The target is a NUDIX hydrolase from Bacillota, or possibly one domain of it.

Target sequence: MRVANSLLLKDDKILLLFKQSRQKWFLPGGKAEFSENVLQTGCREFFEETGLKLQNVELGAVTTVVVEEESNQKEWMLYTIKGTDATGVLNKVNREGTLEWHDIDKIDELPMFEGDRFIIKHLISHNGPMVSTQFYTPSYDLIKIISSYDVTVEAAI

The starting design is a 67-residue minibinder with three helices: NEDEGLTDDEKMYKRIVRRAKAFIANGGNPSDLDTVVDVSEVWYLLMMGNVSAEQIKILEVINKMMR

This is the structural model for those sequences.
């Protein structure tokens, strides 16, 4: 299963989606459709959810998401697209939640999955791709992250 | 078509629940539920899918049955 989400970084802010069902902020995204590459998926899902067409897009992160307590039986691929401009008119409210711009200096204050926070914090300061594996419990608690970038990341939870 | 106008995530949710209910109703062992339900789809919906809080509760029950 291939999933893509998109980070739009503009004027030191990022656009996030608050999902009431989880009380957390997310990057807009979704599952790849038949024949799509992951740039197409990220841009399509971003447009469908926000009304904005991403510009200056690059592949920012490739994440293997693993969910299992005792063995790596379940996994999917998450691709995070980075864009630095957009066209169109922002649709702040949709059936999936509420969209808001957030200052990059306040990302640590927002309720979100810690694996998403890790990706966001990297992409604010770097261009891609960051390659990592994120391990979660079945209760969505982050166990650890393994990255090819940073020994500190490999030693952390 | 009862799926007309549904998102891909809503269609996925309905398919999972339909298959799980049919399997159990036909005398299937809950521990074999992964033969008719894609576990990767369940976990995708639980972590990032566009599903309601009520749908999340149902997916968590299905997930526990497969464990």

The target's site combines nonpolar strand residues (Val3, Val65, Val67, Trp76) with a charged cluster (Lys19, Glu45, Glu49, Glu96) and loops bearing Arg22, Pro138 and Tyr140. The binder meets it mainly through helix 2 and the following loop. All structures here are predicted, and the changes in binding are computed from them, not measured. Each variant is built from and compared with the working design, the best so far.

## Position 67

What does mutating the binder's C-terminal Arg67 to Ala do?

Predicted binding stays about the same, and Arg67 is kept. Alanine gives up a salt bridge to target Glu69 and contact with Pro138, which suggests that neither contributes much.

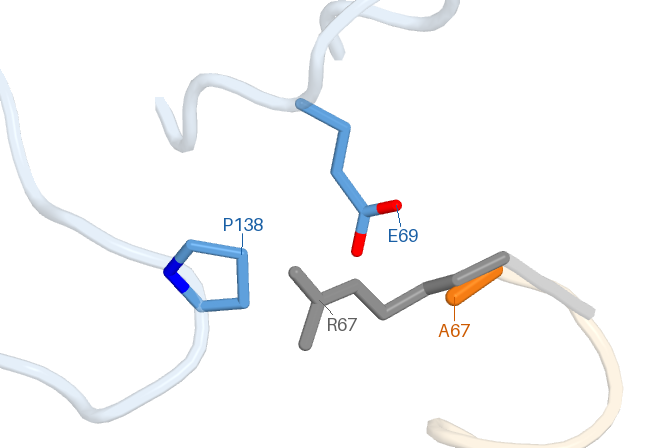
Arg67 to Ala beside Glu69 and Pro138, with the old side chain gray, the new one orange and target residues blue. Here and below, any dashes link polar atoms that lie close in one sampled model; some don't hold up in repeat predictions, and the text doesn't count them.

## Position 7

What about Thr7 to Tyr, in the loop before helix 1?

This leaves modelled binding essentially unchanged, so Thr7 stays. Despite its larger ring, tyrosine only grazes target Arg95, as threonine does.

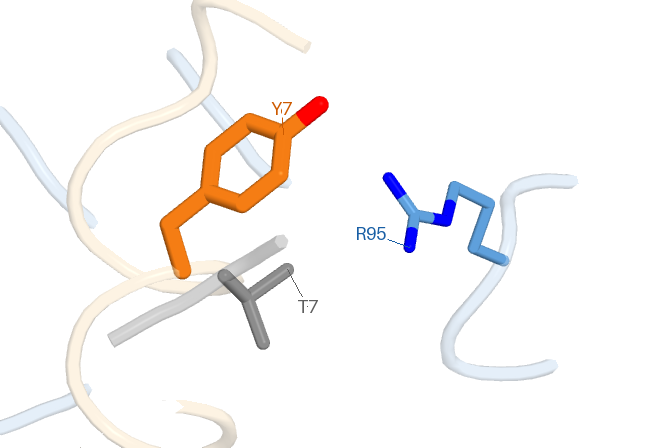
Thr7 to Tyr near target Arg95.

## Position 50

How does Asn50 to Lys, in the loop after helix 2, fare?

It is predicted to strengthen binding and joins the working design. Asparagine hydrogen-bonds to target Lys19 and Glu96, whereas lysine forms salt bridges with Glu49 and Glu96 and a hydrogen bond to the Gly29 backbone. Pairing with these acids probably outweighs repulsion from Lys19.

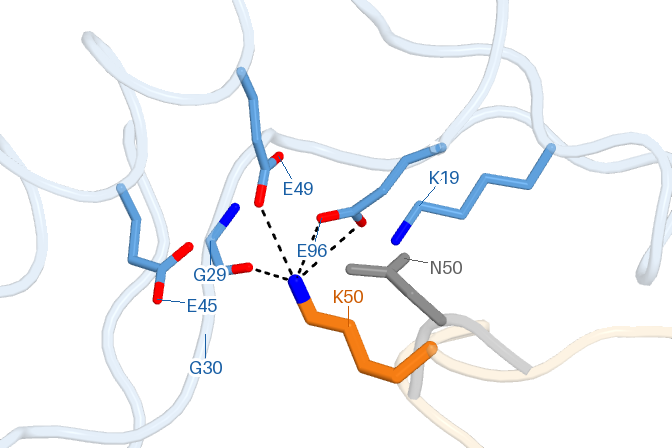
Asn50 to Lys among target Lys19, Gly29, Glu45, Glu49 and Glu96.

## Positions 40 and 46

What happens when helix 2 takes both Ser40 to Val and Leu46 to Ile?

Predicted binding strengthens, and both mutations are carried forward. Serine scarcely reaches target Met1 and Glu75, while valine nestles against Met1, Lys74 and Trp76. Isoleucine preserves leucine's contact with target Tyr140 and its backbone hydrogen bond to Arg22. The added nonpolar contact may explain the gain, but neither mutation is tested alone.

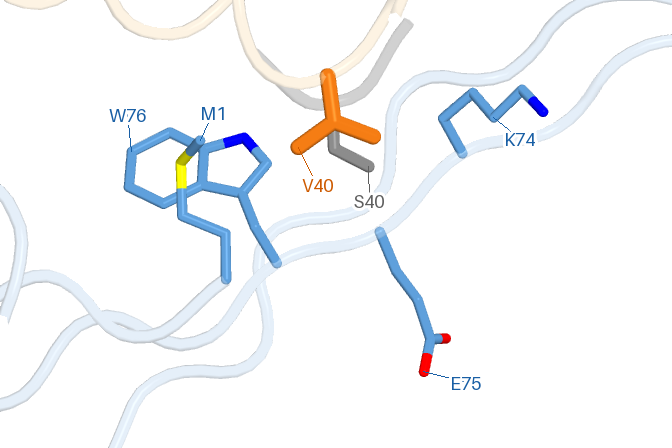
Ser40 to Val beside target Met1, Lys74, Glu75 and Trp76.

## Position 67

How does Arg67 to Gln compare?

No appreciable change in binding is predicted, and arginine stays. By now it rests against target Pro138 without a salt bridge, and glutamine merely brushes Pro138 and Glu69.

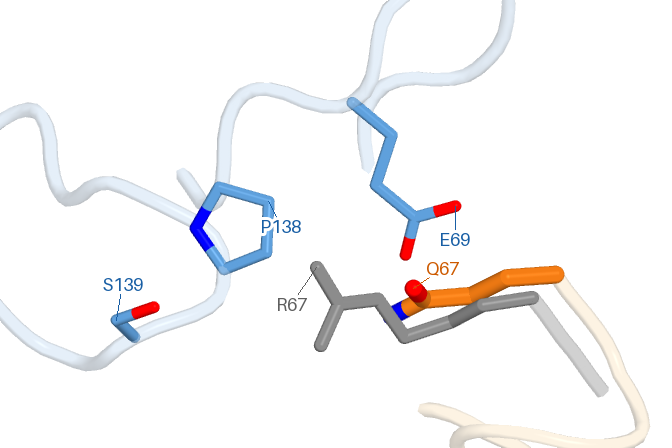
Arg67 to Gln near target Glu69, Pro138 and Ser139.

## Position 50

What follows from mutating Lys50 to Leu?

Binding is predicted to weaken sharply, so Lys50 remains. Leucine lies against target Lys19 and Glu96, but cannot reproduce lysine's hydrogen bond to Gly29 or its salt bridges, now with Glu45, Glu49 and Glu96. A hydrocarbon seems poorly suited to this charged cluster.

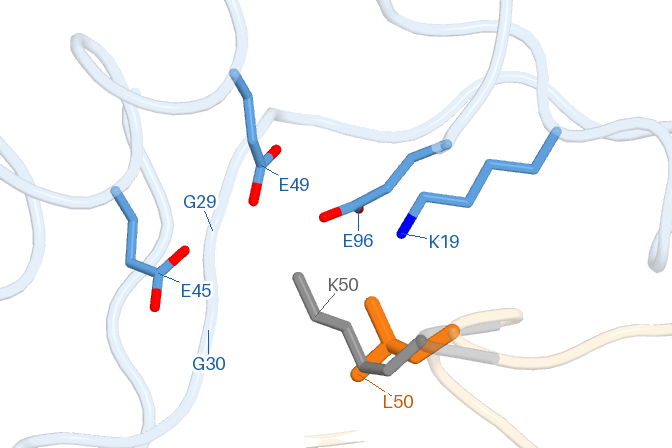
Lys50 to Leu among target Lys19, Gly29, Glu45, Glu49 and Glu96.

## Positions 43 and 53

What if Trp43 to Met in helix 2 accompanies Ala53 to Asn in helix 3?

The pair is predicted to weaken binding greatly and is dropped. In the working design, tryptophan lies across target Val67, Pro138 and Tyr140, and alanine meets Ser21. The variant cannot be reliably placed on the target, so its contacts and each mutation's share are unknown.

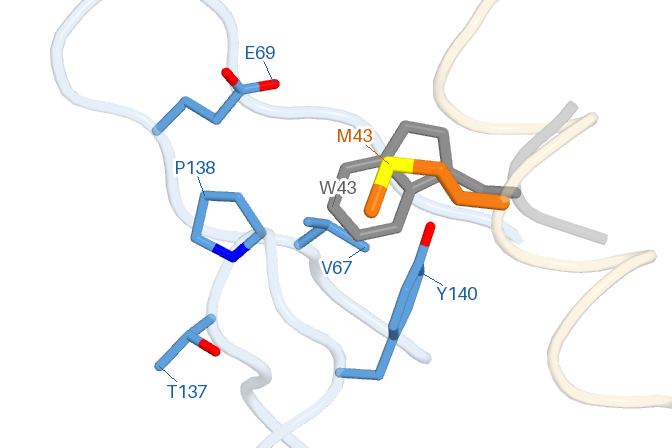
Trp43 to Met, overlaid on the working design's pose near target Val67, Pro138 and Tyr140.

## Positions 7 and 67

How do the loop mutations Thr7 to Ile and Arg67 to Met fare together?

Modelled binding is much weaker, and neither is kept. Isoleucine loses a glancing contact with target Arg95, while methionine still meets Pro138. These small changes do not explain the result, though elsewhere binder Lys50 loses its hydrogen bond to target Gly29.

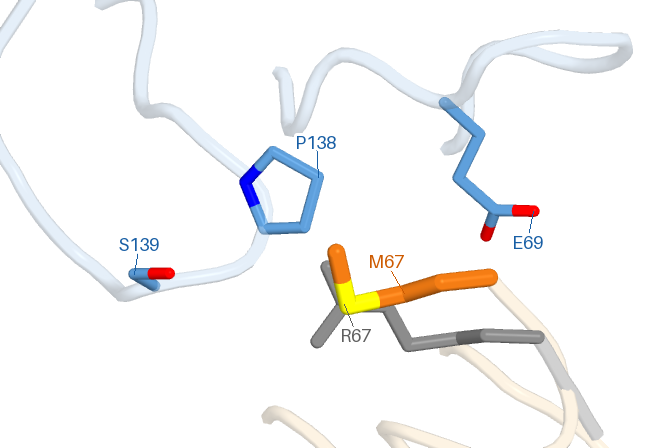
Arg67 to Met near target Glu69, Pro138 and Ser139.

## Position 40

What is the effect of Val40 to Arg?

It is predicted to weaken binding severely, so valine stays. Arginine retains contact with target Met1 and Trp76 but not Lys74, and binder Lys50 again loses its bond to target Gly29. A long, positive side chain may fit badly on this largely nonpolar patch beside a lysine.

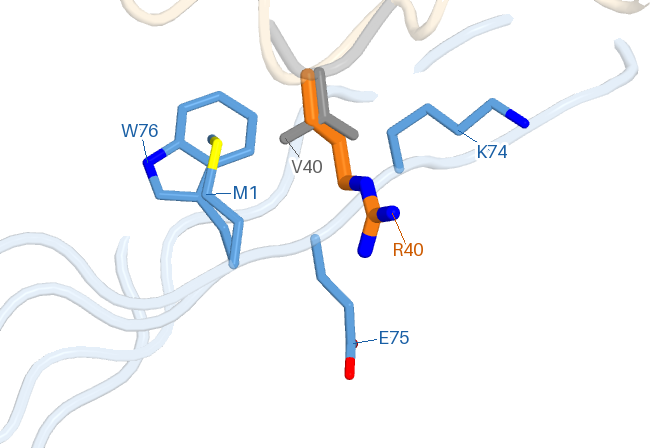
Val40 to Arg beside target Met1, Lys74, Glu75 and Trp76.

## Position 67

And Arg67 to Lys?

Computed binding holds about level, leaving the working design as it is. Lysine keeps the charge but loosens the contact with target Pro138 and only skims Glu69, again suggesting a peripheral position.

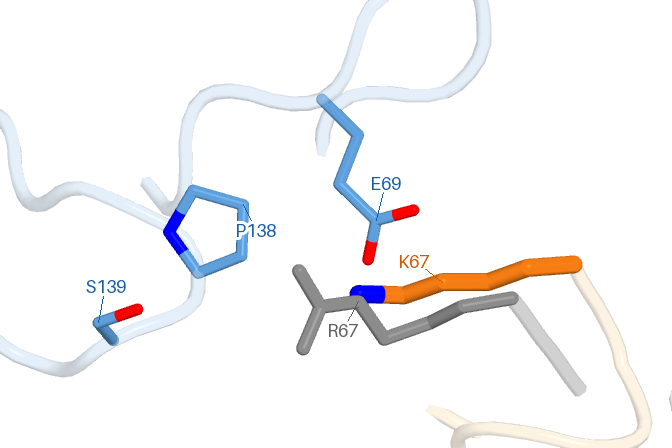
Arg67 to Lys near target Glu69, Pro138 and Ser139.

## Positions 41 and 43

What do Glu41 to Leu and Trp43 to Leu do in helix 2?

Together they greatly weaken predicted binding and are set aside. Glutamate normally touches target Met1, and tryptophan covers Val67, Pro138 and Tyr140. No dependable complex emerges for the variant, and either leucine, or both, could be responsible.

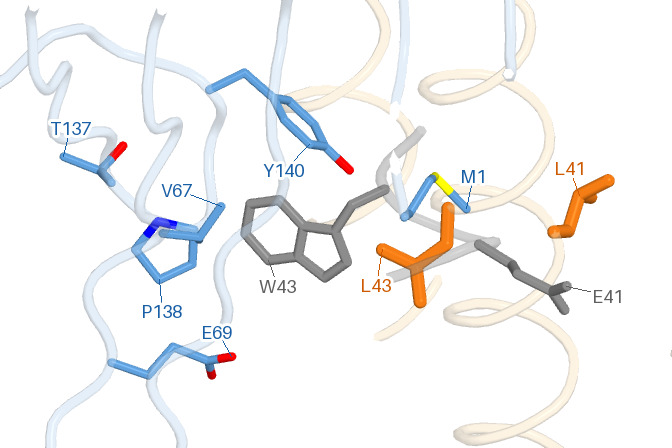
Glu41 to Leu and Trp43 to Leu, overlaid on the working design's pose near target Met1, Val67, Pro138 and Tyr140.

## Positions 47 and 56

What comes of Met47 to Arg in helix 2 with Ile56 to Val in helix 3?

Binding is expected to weaken substantially, so neither is adopted. Methionine sits against target Tyr136 and Tyr140. Arginine leaves Tyr140, touches Phe113, hydrogen-bonds to Tyr136 and pairs with Asp116, while the shorter valine draws back from target Arg22. Binder Lys50 also loses its bridge to target Glu96. Placing a charge among aromatic rings may cost more than the new bonds repay, though the two mutations are not separated.

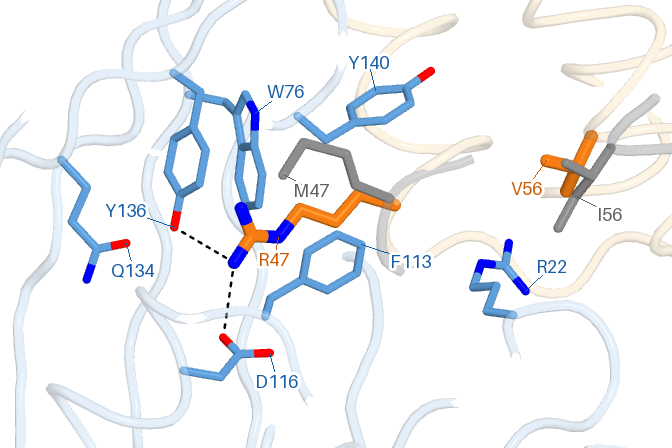
Met47 to Arg and Ile56 to Val with target Arg22, Phe113, Asp116, Tyr136 and Tyr140.

## Position 10

How does Glu10 to Leu, in helix 1, turn out?

Predicted binding is much the same, and Glu10 stays. Leucine gives up a salt bridge to target Arg95 and finds no lasting contact, so that bridge appears dispensable.

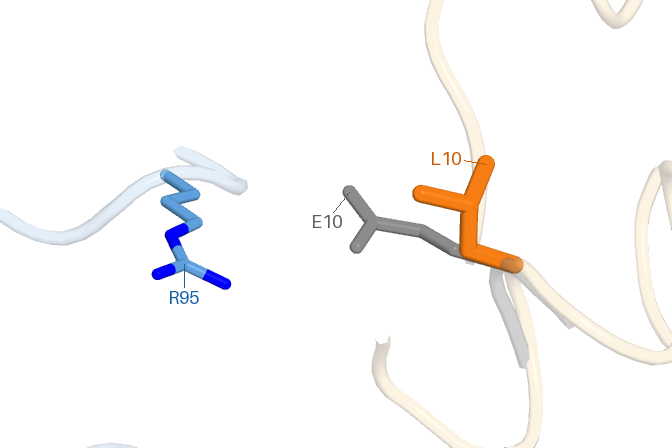
Glu10 to Leu near target Arg95.

## Position 43

What happens with Trp43 to Asp?

This mutation is predicted to strengthen binding and enters the working design. Aspartate lets go of target Pro138, stays against Val67 and Tyr140, and adds a hydrogen bond to Tyr140. Binder Met47 and Met48 gain contacts with target Val65 and Val3, respectively, and binder Glu60 trades Tyr140 for a salt bridge to target Arg22. A small hydrogen-bond acceptor may let helix 2 settle more snugly.

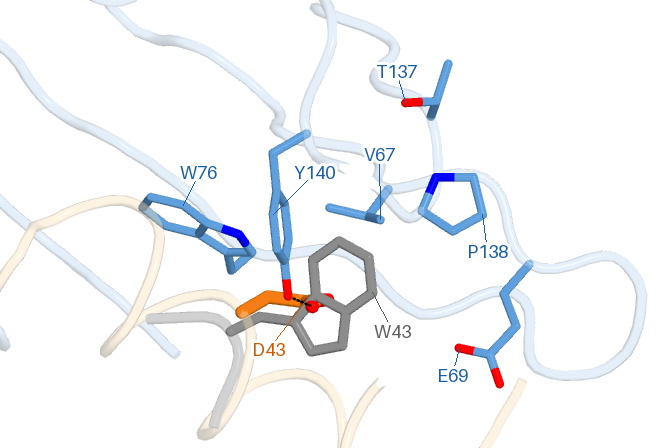
Trp43 to Asp beside target Val67, Trp76, Pro138 and Tyr140.

## Positions 10 and 43

What about Glu10 to Asn combined with Asp43 to Val?

Modelled binding weakens drastically, and both are discarded. The variant has no trustworthy placement, but asparagine cannot form the salt bridge to target Arg95, nor valine the side-chain hydrogen bond to Tyr140. Since position 10 tolerates leucine, valine is the likelier cause, though it is not tested alone.

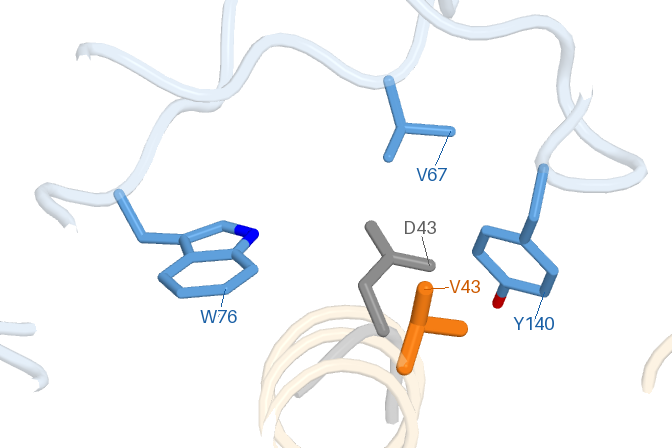
Asp43 to Val, overlaid on the working design's pose near target Val67, Trp76 and Tyr140.

## Position 41

What does Glu41 to Val do by itself?

It is predicted to weaken binding greatly, so Glu41 is retained. The variant's position on the target is uncertain, and glutamate's contact with target Met1 hardly explains so large an effect. Valine's lower helix propensity may matter, as may removing a negative charge near target Lys31, its salt-bridge partner in the starting design.

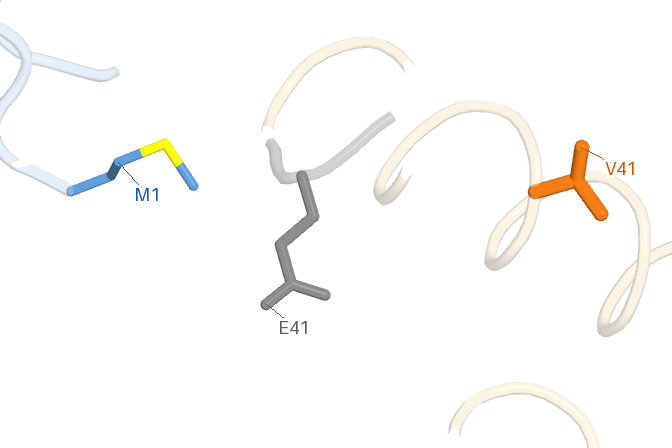
Glu41 to Val, overlaid on the working design's pose near target Met1.

## Position 44

How does Tyr44 to Arg, in helix 2, compare?

Weaker binding is predicted, and tyrosine stays. Tyrosine lies against target Met1, Val3, Gly30 and Lys31 and hydrogen-bonds to the Lys31 backbone. Arginine keeps much of this contact and reaches Trp76, but loses Gly30 and the hydrogen bond. Its positive charge beside Lys31 probably adds to the cost.

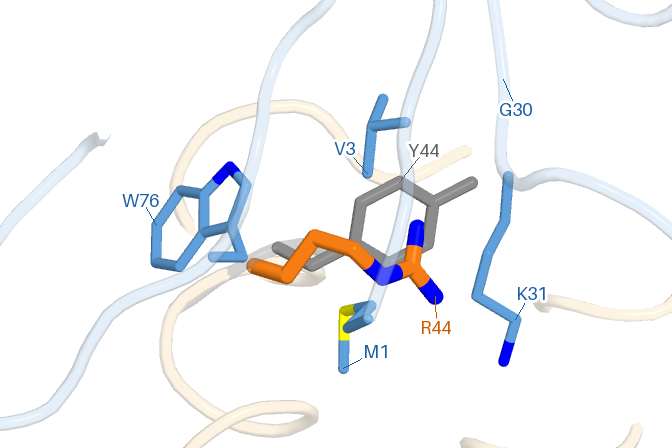
Tyr44 to Arg among target Met1, Val3, Gly30, Lys31 and Trp76.

## Position 44

And Tyr44 to Gly?

This is predicted to weaken binding steeply and is not kept. With no side chain, glycine retains only a faint contact with target Met1. It probably leaves the ring's space empty and may also destabilize helix 2.

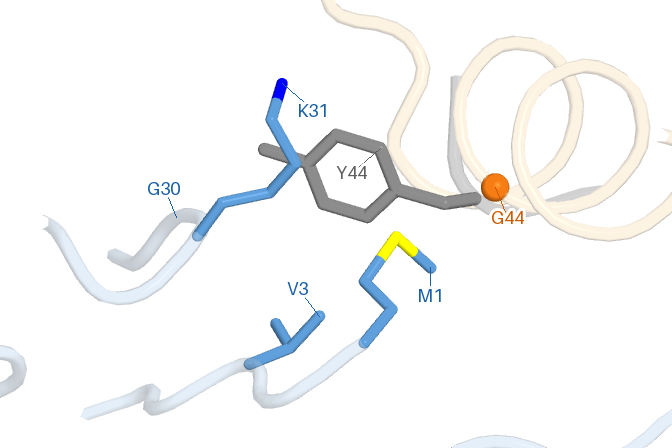
Tyr44 to Gly among target Met1, Val3, Gly30 and Lys31.

## What the predictions favor

The best design overall carries Ser40 to Val, Trp43 to Asp, Leu46 to Ile and Asn50 to Lys. It is predicted to bind far more strongly than the start, with a confidently modelled interface.

Its sequence: NEDEGLTDDEKMYKRIVRRAKAFIANGGNPSDLDTVVDVVEVDYLIMMGKVSAEQIKILEVINKMMR

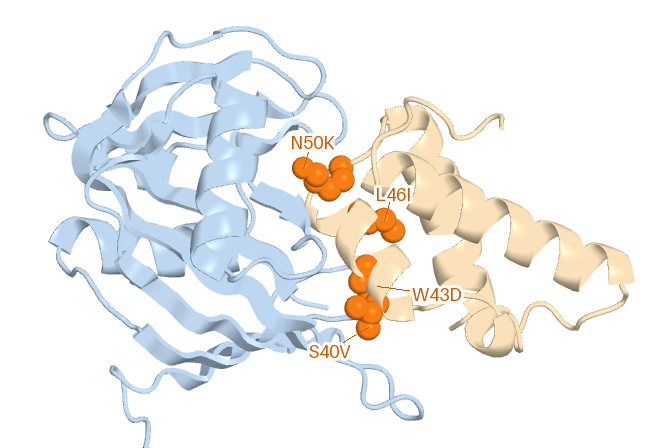
The whole final complex, with the target pale blue, the binder pale orange and side chains that differ from the start as orange spheres.

The predictions favor an interface carried by the binder's helix 2 and the following loop. They prefer compact, nonpolar valine at 40 against target Met1 and Trp76, aspartate at 43 to hydrogen-bond with target Tyr140, and tyrosine at 44 for both ring contact and a hydrogen bond. Position 50 is best served by a positive lysine reaching the target's Glu45, Glu49 and Glu96. Binder Glu41 is worth preserving, as are the nonpolar Met47 and Ile56, although those two are tested only together.

The predictions argue against arginine at 40 or 44, glycine at 44, valine at 41 and leucine at 50. Arginine at 47 and methionine, leucine or valine at 43 are also suspect, but appear only in paired mutations. The single mutations tried at binder positions 7, 10 and 67 make little difference to predicted binding, though changing 7 and 67 together can weaken it greatly.